# Shaping a minibinder against a cobalt-precorrin methyltransferase

The surface this binder covers is made mostly of loops, with parts of a few helices. It mixes nonpolar and aromatic side chains with lysines, serines and threonines. It belongs to cobalt-precorrin-2 C(20)-methyltransferase from Eubacteriales, and the binder is an 88-residue minibinder. All structures and binding effects here come from computation, and none has been measured.

Target sequence: MRGKIYGIGVGPGDPELMTLKAVRLIREADVIAIPGKDRESCTAYQIASGAVPEIKDKEIIPVVFPMTKNETVLRESHEAAVQSLTALMDQGKTIAFLTLGDVTIYSTYGYVHQKLLSLGYESILVNGVPSFCAAAAKLGISLGEKAEAIHILPGSYPVADGLELPGTKILMKSGKKIGDVKRELMERELPAWMVENCGMDGERLFESASEIAEDAGYYSLIIAKDREEQ

Starting binder: GSRESSDRVEFLEDYFTGKGDPAYYGEEEVGQYLKDPDFLIEAIRDLIEERDLSDEQRRELEEMIERLKSGELDPDEVQNLLADFYSR

Predicted complex (target, then binder):
Amino acid sequence: MRGKIYGIGVGPGDPELMTLKAVRLIREADVIAIPGKDRESCTAYQIASGAVPEIKDKEIIPVVFPMTKNETVLRESHEAAVQSLTALMDQGKTIAFLTLGDVTIYSTYGYVHQKLLSLGYESILVNGVPSFCAAAAKLGISLGEKAEAIHILPGSYPVADGLELPGTKILMKSGKKIGDVKRELMERELPAWMVENCGMDGERLFESASEIAEDAGYYSLIIAKDREEQ
Amino acid sequence: GSRESSDRVEFLEDYFTGKGDPAYYGEEEVGQYLKDPDFLIEAIRDLIEERDLSDEQRRELEEMIERLKSGELDPDEVQNLLADFYSR
């Protein structure tokens, strides 16, 4: 009988934001799959270990996705990752694959999930708290009120175009362009907030565009709203 | 040369210029690489080797490597310097 795999969102930082289902499935898993080369550098593993200390005693399999745009190398790497997982599943092992935040939002597990399904294996997605939900709660604000649209924008999305969208704009992974984003927010006089490292060491909160620190790191996100009417 | 660009240089350019397609990079891996001084050193070395740089640009990047190796700069500070480098 084949084992199954769970793609599990562990939330954005705070171990107490892990879901009860995620905790249970990690405890029950035979093997923990982690993104990246080792557990010491894996943020998702560190978060999970804060809620499930016994994870340290589990068999760990690193799943490394190469940083390449070479489609052949990328495809071969995806195939190798899938093969290592299916080999364990063919032995009847249950795998918990860890991912930051929510597994359905910009997660590399998505590639693995679709491939596994195409091969007839059981892959199950398990939600985690998204970073922008945790950030909004930490800031004490609502992401959307009344008829406001909420736009979740990846770091590659053009800043000027994103900021023109009506409603709430969530700029994920803005750290690389934070100075440009700050300038655009100030020029447009938009209400804005930023959270860096939400729920983790080095957490910083900023409650206006002018307060945004330009030295923010990769784990930062900005929430902008429409200009307030006078 | 795009055919001869290393994956590390393409990553630097994608991340710091925002012109690339970040869909090819895993979120966890990006976070790990940006905090890894050895990765940053190797990526900057590749950049110096693979791109036509002015003497000033080359010296600036070489100084980043030496100060990162000595511990005078940490990875977060180097990220800020690279962001500035690519903004010009």
């Amino acid at each position: 009988m084949r084992g199954k795999i769970y793609g599990i969102g562990v939330g954005p930082g705070d171990p107490e934001l892990m879901t009860l289902k995620a905790v249970r499935l990690i405890r029950e898993a035979d093997v923990i799959a982690i993104p990246g080369k080792d557990r010491e550098s894996c943020t998702a593993y560190q978060i999970a270990s804060g809620a499930v200390p016994e994870i340290k005693d589990k068999e760990i399999i690193p799943v490394v996705f190469p940083m390449t745009k070479n489609e052949t190398v990328l495809r071969e790497s995806h195939e190798a990752a899938v093969q290592s997982l299916t080999a364990l599943m063919d032995q009847g092992k249950t795998i918990a694959f860890l991912t930051l935040g929510d597994v359905t939002i910009y997660s590399t597990y998505g590639y693995v999930h679709q491939k596994l399904l195409s091969l007839g294996y059981e892959s199950i997605l398990v939600n985690g708290v998204p970073s922008f939900c945790a950030a909004a709660a930490k800031l004490g604000i609502s992401l959307g009120e009344k008829a406001e649209a909420i736009h979740i924008l990846p770091g590659s999305y053009p800043v000027a175009d994103g900021l023109e969208l009506p409603g709430t704009k969530i700029l994920m992974k803005s750290g690389k362009k934070i100075g440009d984003v700050k300038r655009e927010l100030m020029e447009r006089e938009l209400p804005a907030w930023m959270v860096e490292n939400c729920g983790m060491d080095g957490e910083r909160l900023f409650e206006s565009a002018s307060e945004i620190a330009e030295d923010a790191g990769y784990y930062s996100l900005i929430i902008a709203k429409d200009r307030e009417e006078q | 040369g795009s055919r001869e660009s290393s994956d590390r240089v393409e990553f630097l350019e994608d991340y710091f210029t925002g012109k690339g397609d970040p869909a090819y990079y895993g979120e966890e891996e990006v976070g790990q690489y940006l905090k890894d001084p050895d990765f940053l050193i190797e990526a900057i070395r590749d950049l110096i080797e693979e791109r036509d740089l002015s003497d000033e640009q080359r010296r600036e990047l070489e100084e980043m490597i030496e100060r990162l190796k000595s511990g005078e700069l940490d990875p977060d500070e180097v990220q800020n310097l690279l962001a500035d480098f690519y903004s010009r």

Each mutant is built on the incumbent, the best design so far, and compared with it. Mutations are always in the binder.

## Helix 2 and the loop leading into it

What happens when Tyr25 goes to Trp and Glu28 to Tyr? Tyr25 lies against target Met67, while Glu28 rests on the target's Pro35, Cys42, Thr43 and Leu100 and hydrogen-bonds to Thr43 and Ala44. The mutant is a poorer predicted binder. Trp25 extends to target Thr68 and Lys69, but Tyr28 only grazes Thr108 and Tyr218. The ring may fit the glutamate's site badly, though either mutation could be responsible.

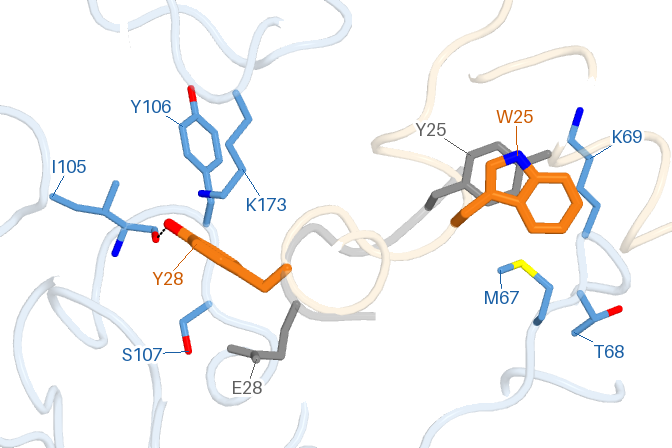
Tyr25 to Trp and Glu28 to Tyr near target Met67, Lys69 and Tyr106, with the old binder laid onto the new pose, old side chains gray, new ones orange and target residues blue. Throughout, dashed lines are the polar contacts of just the one model drawn; only those that persist from model to model count as bonds in the text.

How does Gly31 to Tyr fare? This helix 2 glycine only brushes target Tyr218 and Tyr219. Predicted binding is essentially unchanged. The new ring settles against both tyrosines, so there seems to be room here but little reward for filling it.

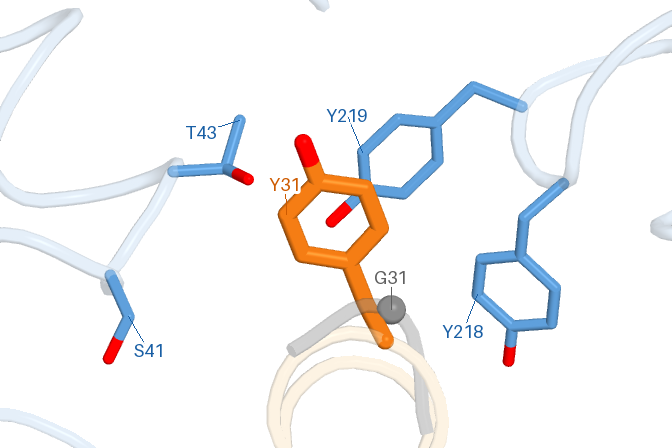
Gly31 to Tyr beside target Tyr218 and Tyr219.

What about Glu28 to Arg with Gln32 to Asp? Glu28 bonds to target Thr43 and Ala44, and Gln32 to the backbone of Pro35 and Ser41. The pair is predicted to be harmless, with no clear gain. The binder shifts, Arg28 bonds to the backbone of target Leu100, and Asp32 takes over bonding to Thr43. These replacements may offset the losses, which include binder Glu27's salt bridge to target Lys173.

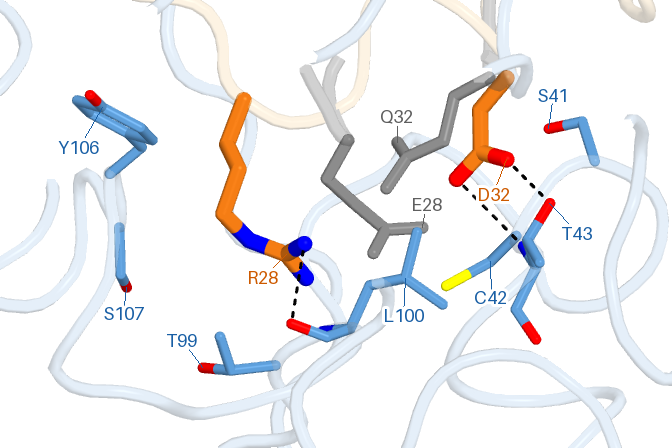
Glu28 to Arg and Gln32 to Asp near target Ser41, Thr43 and Leu100, with the old binder laid onto the new pose.

Does the shortening of Glu28 to Asp matter? The glutamate reaches the backbone of target Thr43 and Ala44. The mutant comes out about level in the prediction. Asp28 bonds to the backbone of target Thr108 instead, suggesting that this position has alternative polar partners.

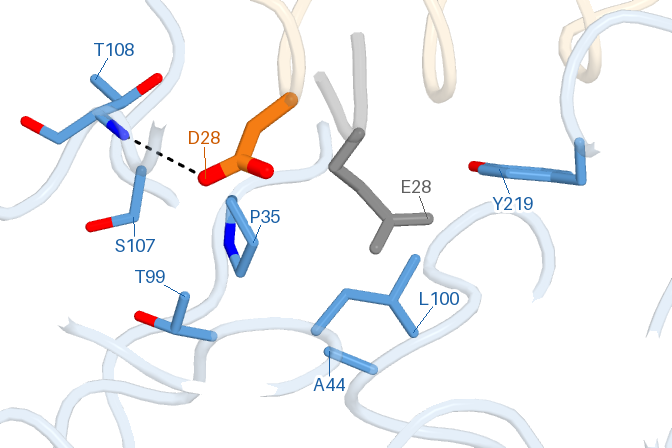
Glu28 to Asp among target Pro35, Ala44 and Thr108.

What follows from Tyr25 to Phe? The loop tyrosine leans on target Met67. Predicted binding stays much the same. Phe25 keeps that contact and adds target Thr68, so the hydroxyl appears dispensable.

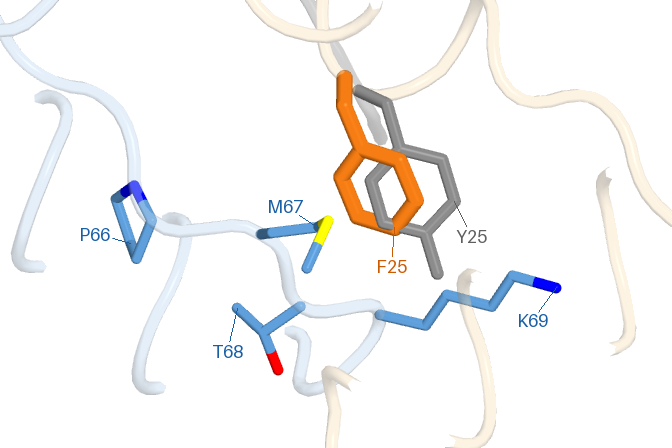
Tyr25 to Phe beside target Met67 and Thr68.

## The contact faces of helices 1 and 2

What does Phe11 to Met do? This helix 1 ring sits against target Met67. The predicted effect is negative, and the mutant cannot be placed reliably on the target. A flexible chain may be a poor substitute for the flat face that a ring offers a methionine.

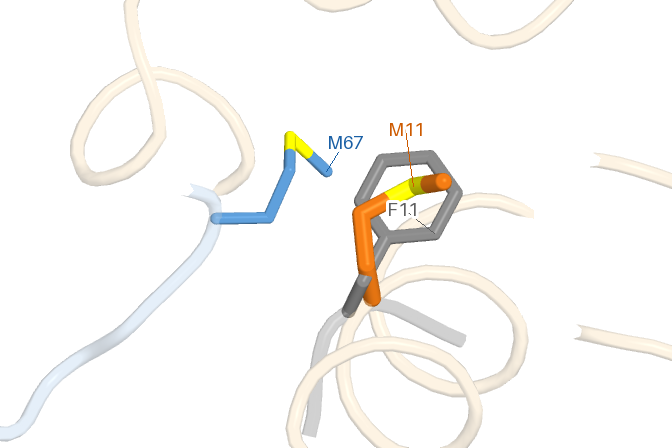
Phe11 to Met with target Met67.

And the charge reversal of Glu28 to Lys? The acid accepts hydrogen bonds from target Thr43 and Ala44. The prediction shows little difference. Lys28 turns to the backbone of target Leu100, Asp102 and Ile105, whose carbonyl oxygens would suit its amine. Either charge can apparently find partners here.

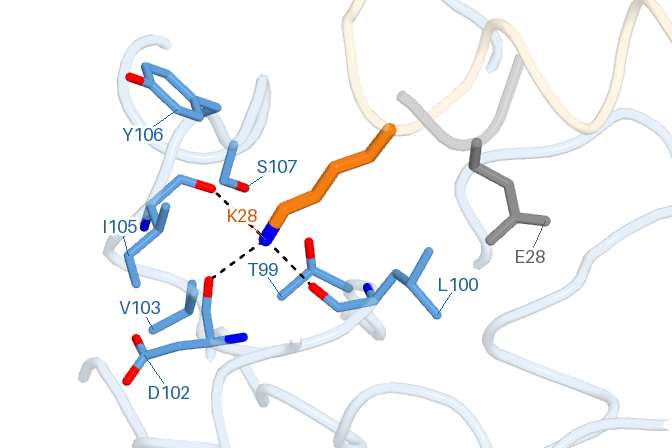
Glu28 to Lys near target Leu100, Asp102 and Ile105.

What comes of Glu29 to Arg? In helix 2, Glu29 makes only glancing contact with target Pro35, Gly36, Val63 and Phe65. The mutant comes out behind in the prediction and has no dependable binding pose. A long, positive side chain may sit badly among these largely nonpolar neighbors.

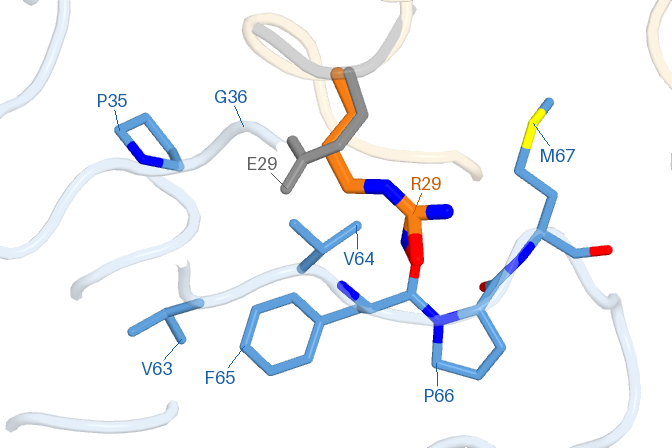
Glu29 to Arg near target Pro35, Val63 and Phe65.

How does Phe11 to Val compare with the incumbent? Again the mutation replaces a ring that touches target Met67. Predicted binding is greatly reduced, and the binder's placement is uncertain. Valine is shorter than methionine and less suited to a helix. Together, the two mutants suggest that a large ring matters here, for the contact or for the binder's own fold.

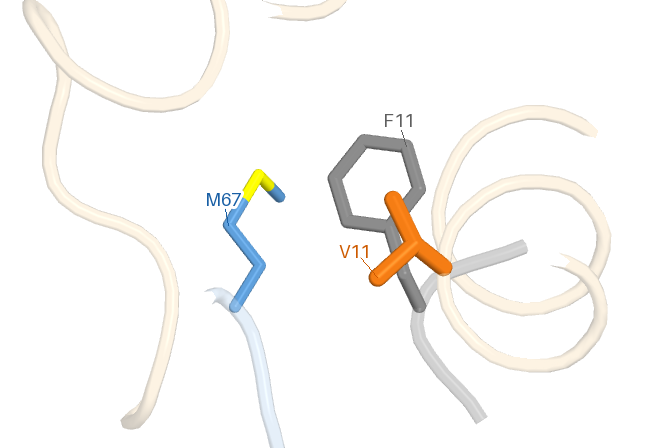
Phe11 to Val with target Met67.

What if Asp7 goes to Ser and Leu34 to Phe? Asp7 touches target Met67 and hydrogen-bonds to Thr68, while Leu34, in helix 2, rests against target Tyr218. The combination is predicted to be harmful and yields no trustworthy pose. A lost hydrogen bond or a crowding ring could explain this, but the two cannot be separated.

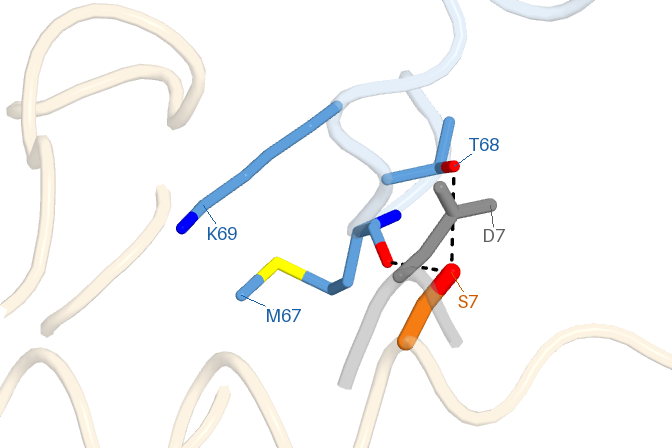
Asp7 to Ser near target Met67, Thr68 and Lys69.

Does Glu10 to Leu make a difference? This helix 1 glutamate just reaches target Lys69. Predicted binding hardly moves. Leu10 makes no lasting contact with the target, consistent with a peripheral position. The starting design remains the incumbent.

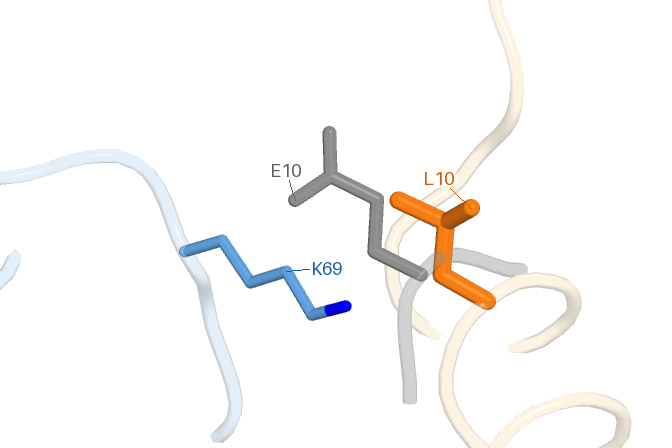
Glu10 to Leu near target Lys69.

## The connecting loop and its neighboring helix

What is the effect of Gly20 to Leu? This loop glycine has no persistent contact with the target. The mutant is a far better predicted binder and becomes the incumbent. Leu20 only skims target Gly155, Ser156 and Tyr218. Elsewhere, binder Glu10 forms a salt bridge with target Lys69, and the backbone of binder Gly18 bonds to target Lys177. Leucine's own contacts do not explain so large a gain, and it may act by restricting the loop's shape.

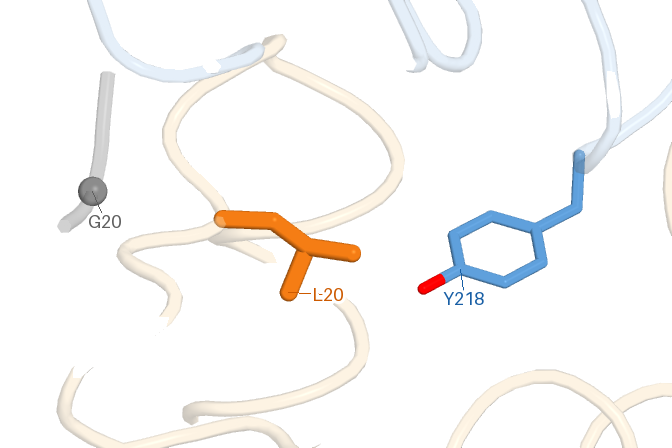
Gly20 to Leu near target Tyr218, with the old binder laid onto the new pose.

With Leu20 in place, what does Tyr33 to Glu bring? The helix 2 tyrosine lies against target Met67. Predicted binding is improved, and Glu33 is carried forward. It keeps the Met67 contact and adds a salt bridge to target Lys37, although the bridge from binder Glu10 disappears. An acid probably suits this spot because a lysine is within reach.

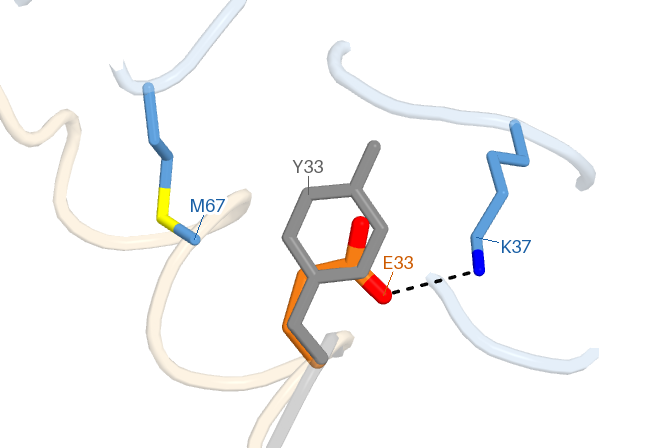
Tyr33 to Glu with target Lys37 and Met67.

What happens with Leu20 to Ser and Glu28 to Gln? In the incumbent, Leu20 now rests on target Tyr218, and Glu28 bonds to the backbone of target Thr43 and Ala44. The mutant comes out far behind in the prediction. Ser20 scarcely reaches target Ser156, while Gln28 touches Pro35 and Leu100 without the glutamate's hydrogen bonds. The earlier tolerance at position 28 makes the loss of leucine the likelier cause, but neither mutation is tested alone.

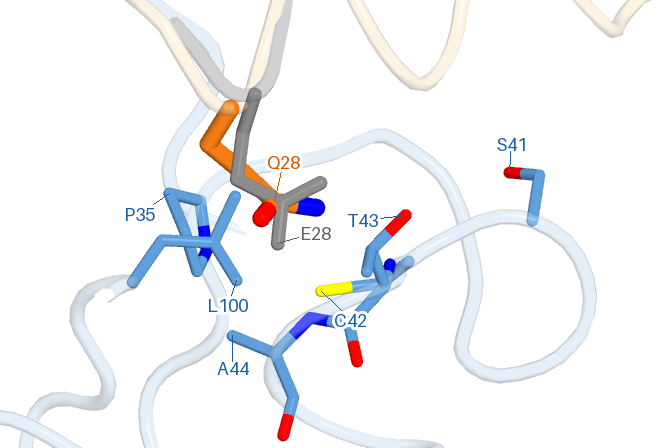
Glu28 to Gln near target Pro35, Thr43, Ala44 and Leu100.

What about Gly26 to Asp with Glu29 to Ile? Gly26, in the loop, grazes target Thr108 and Tyr218, and Glu29 now lies against target Phe65 and Met67. The predicted effect is positive, and both mutations are kept. Asp26 hydrogen-bonds to target Thr108, and Ile29 sits against Pro35 and Met67, while binder Glu33 loses its salt bridge. The new hydrogen bond, the better nonpolar match or both may account for the gain.

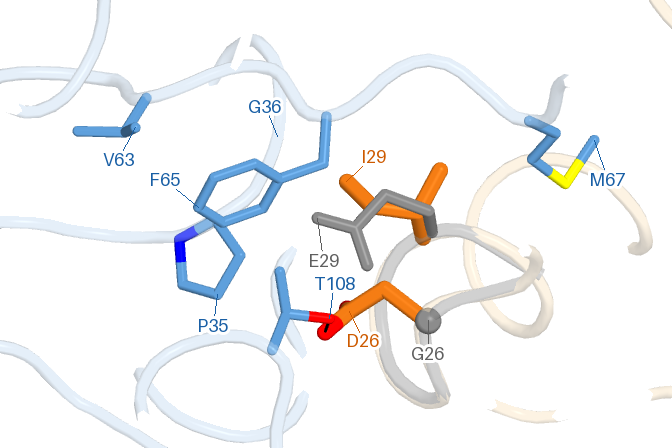
Gly26 to Asp and Glu29 to Ile near target Pro35, Met67 and Thr108.

## The whole interface

The best design carries Gly20 to Leu, Gly26 to Asp, Glu29 to Ile and Tyr33 to Glu. It is a far better predicted binder than the start, and its interface is modelled with confidence.

Final binder: GSRESSDRVEFLEDYFTGKLDPAYYDEEIVGQELKDPDFLIEAIRDLIEERDLSDEQRRELEEMIERLKSGELDPDEVQNLLADFYSR

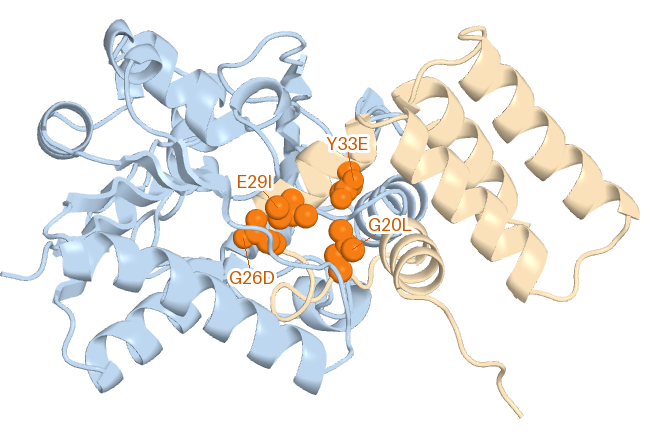
The final complex, with the target pale blue, the binder pale orange and the side chains that differ from the start as orange spheres.

The predictions favor a binder that surrounds target Met67 with mostly nonpolar side chains, including Phe11, Ile29, Val30, Phe39 and a ring at position 25. Target Tyr218 is a second center, met by binder Tyr15, Leu20, Val30 and Leu34. Leucine at position 20 brings the largest predicted gain from a single mutation, and in the final model its backbone also bonds to target Ser156.

Around these centers, the favored design places acids by the target's polar groups: Asp7 at Thr68, Asp14 at Lys69, Asp26 at Thr108, Glu27 at Lys173 and Asp36 at Lys37. Glutamate is preferred to tyrosine at binder position 33, although its salt bridge does not persist. Position 28 tolerates either charge, and position 31 accepts a ring without predicted benefit.

The predictions argue against Met or Val at binder position 11 and Arg at 29. They also disfavor Trp25 with Tyr28, Ser7 with Phe34 and especially Ser20 with Gln28, though only as pairs.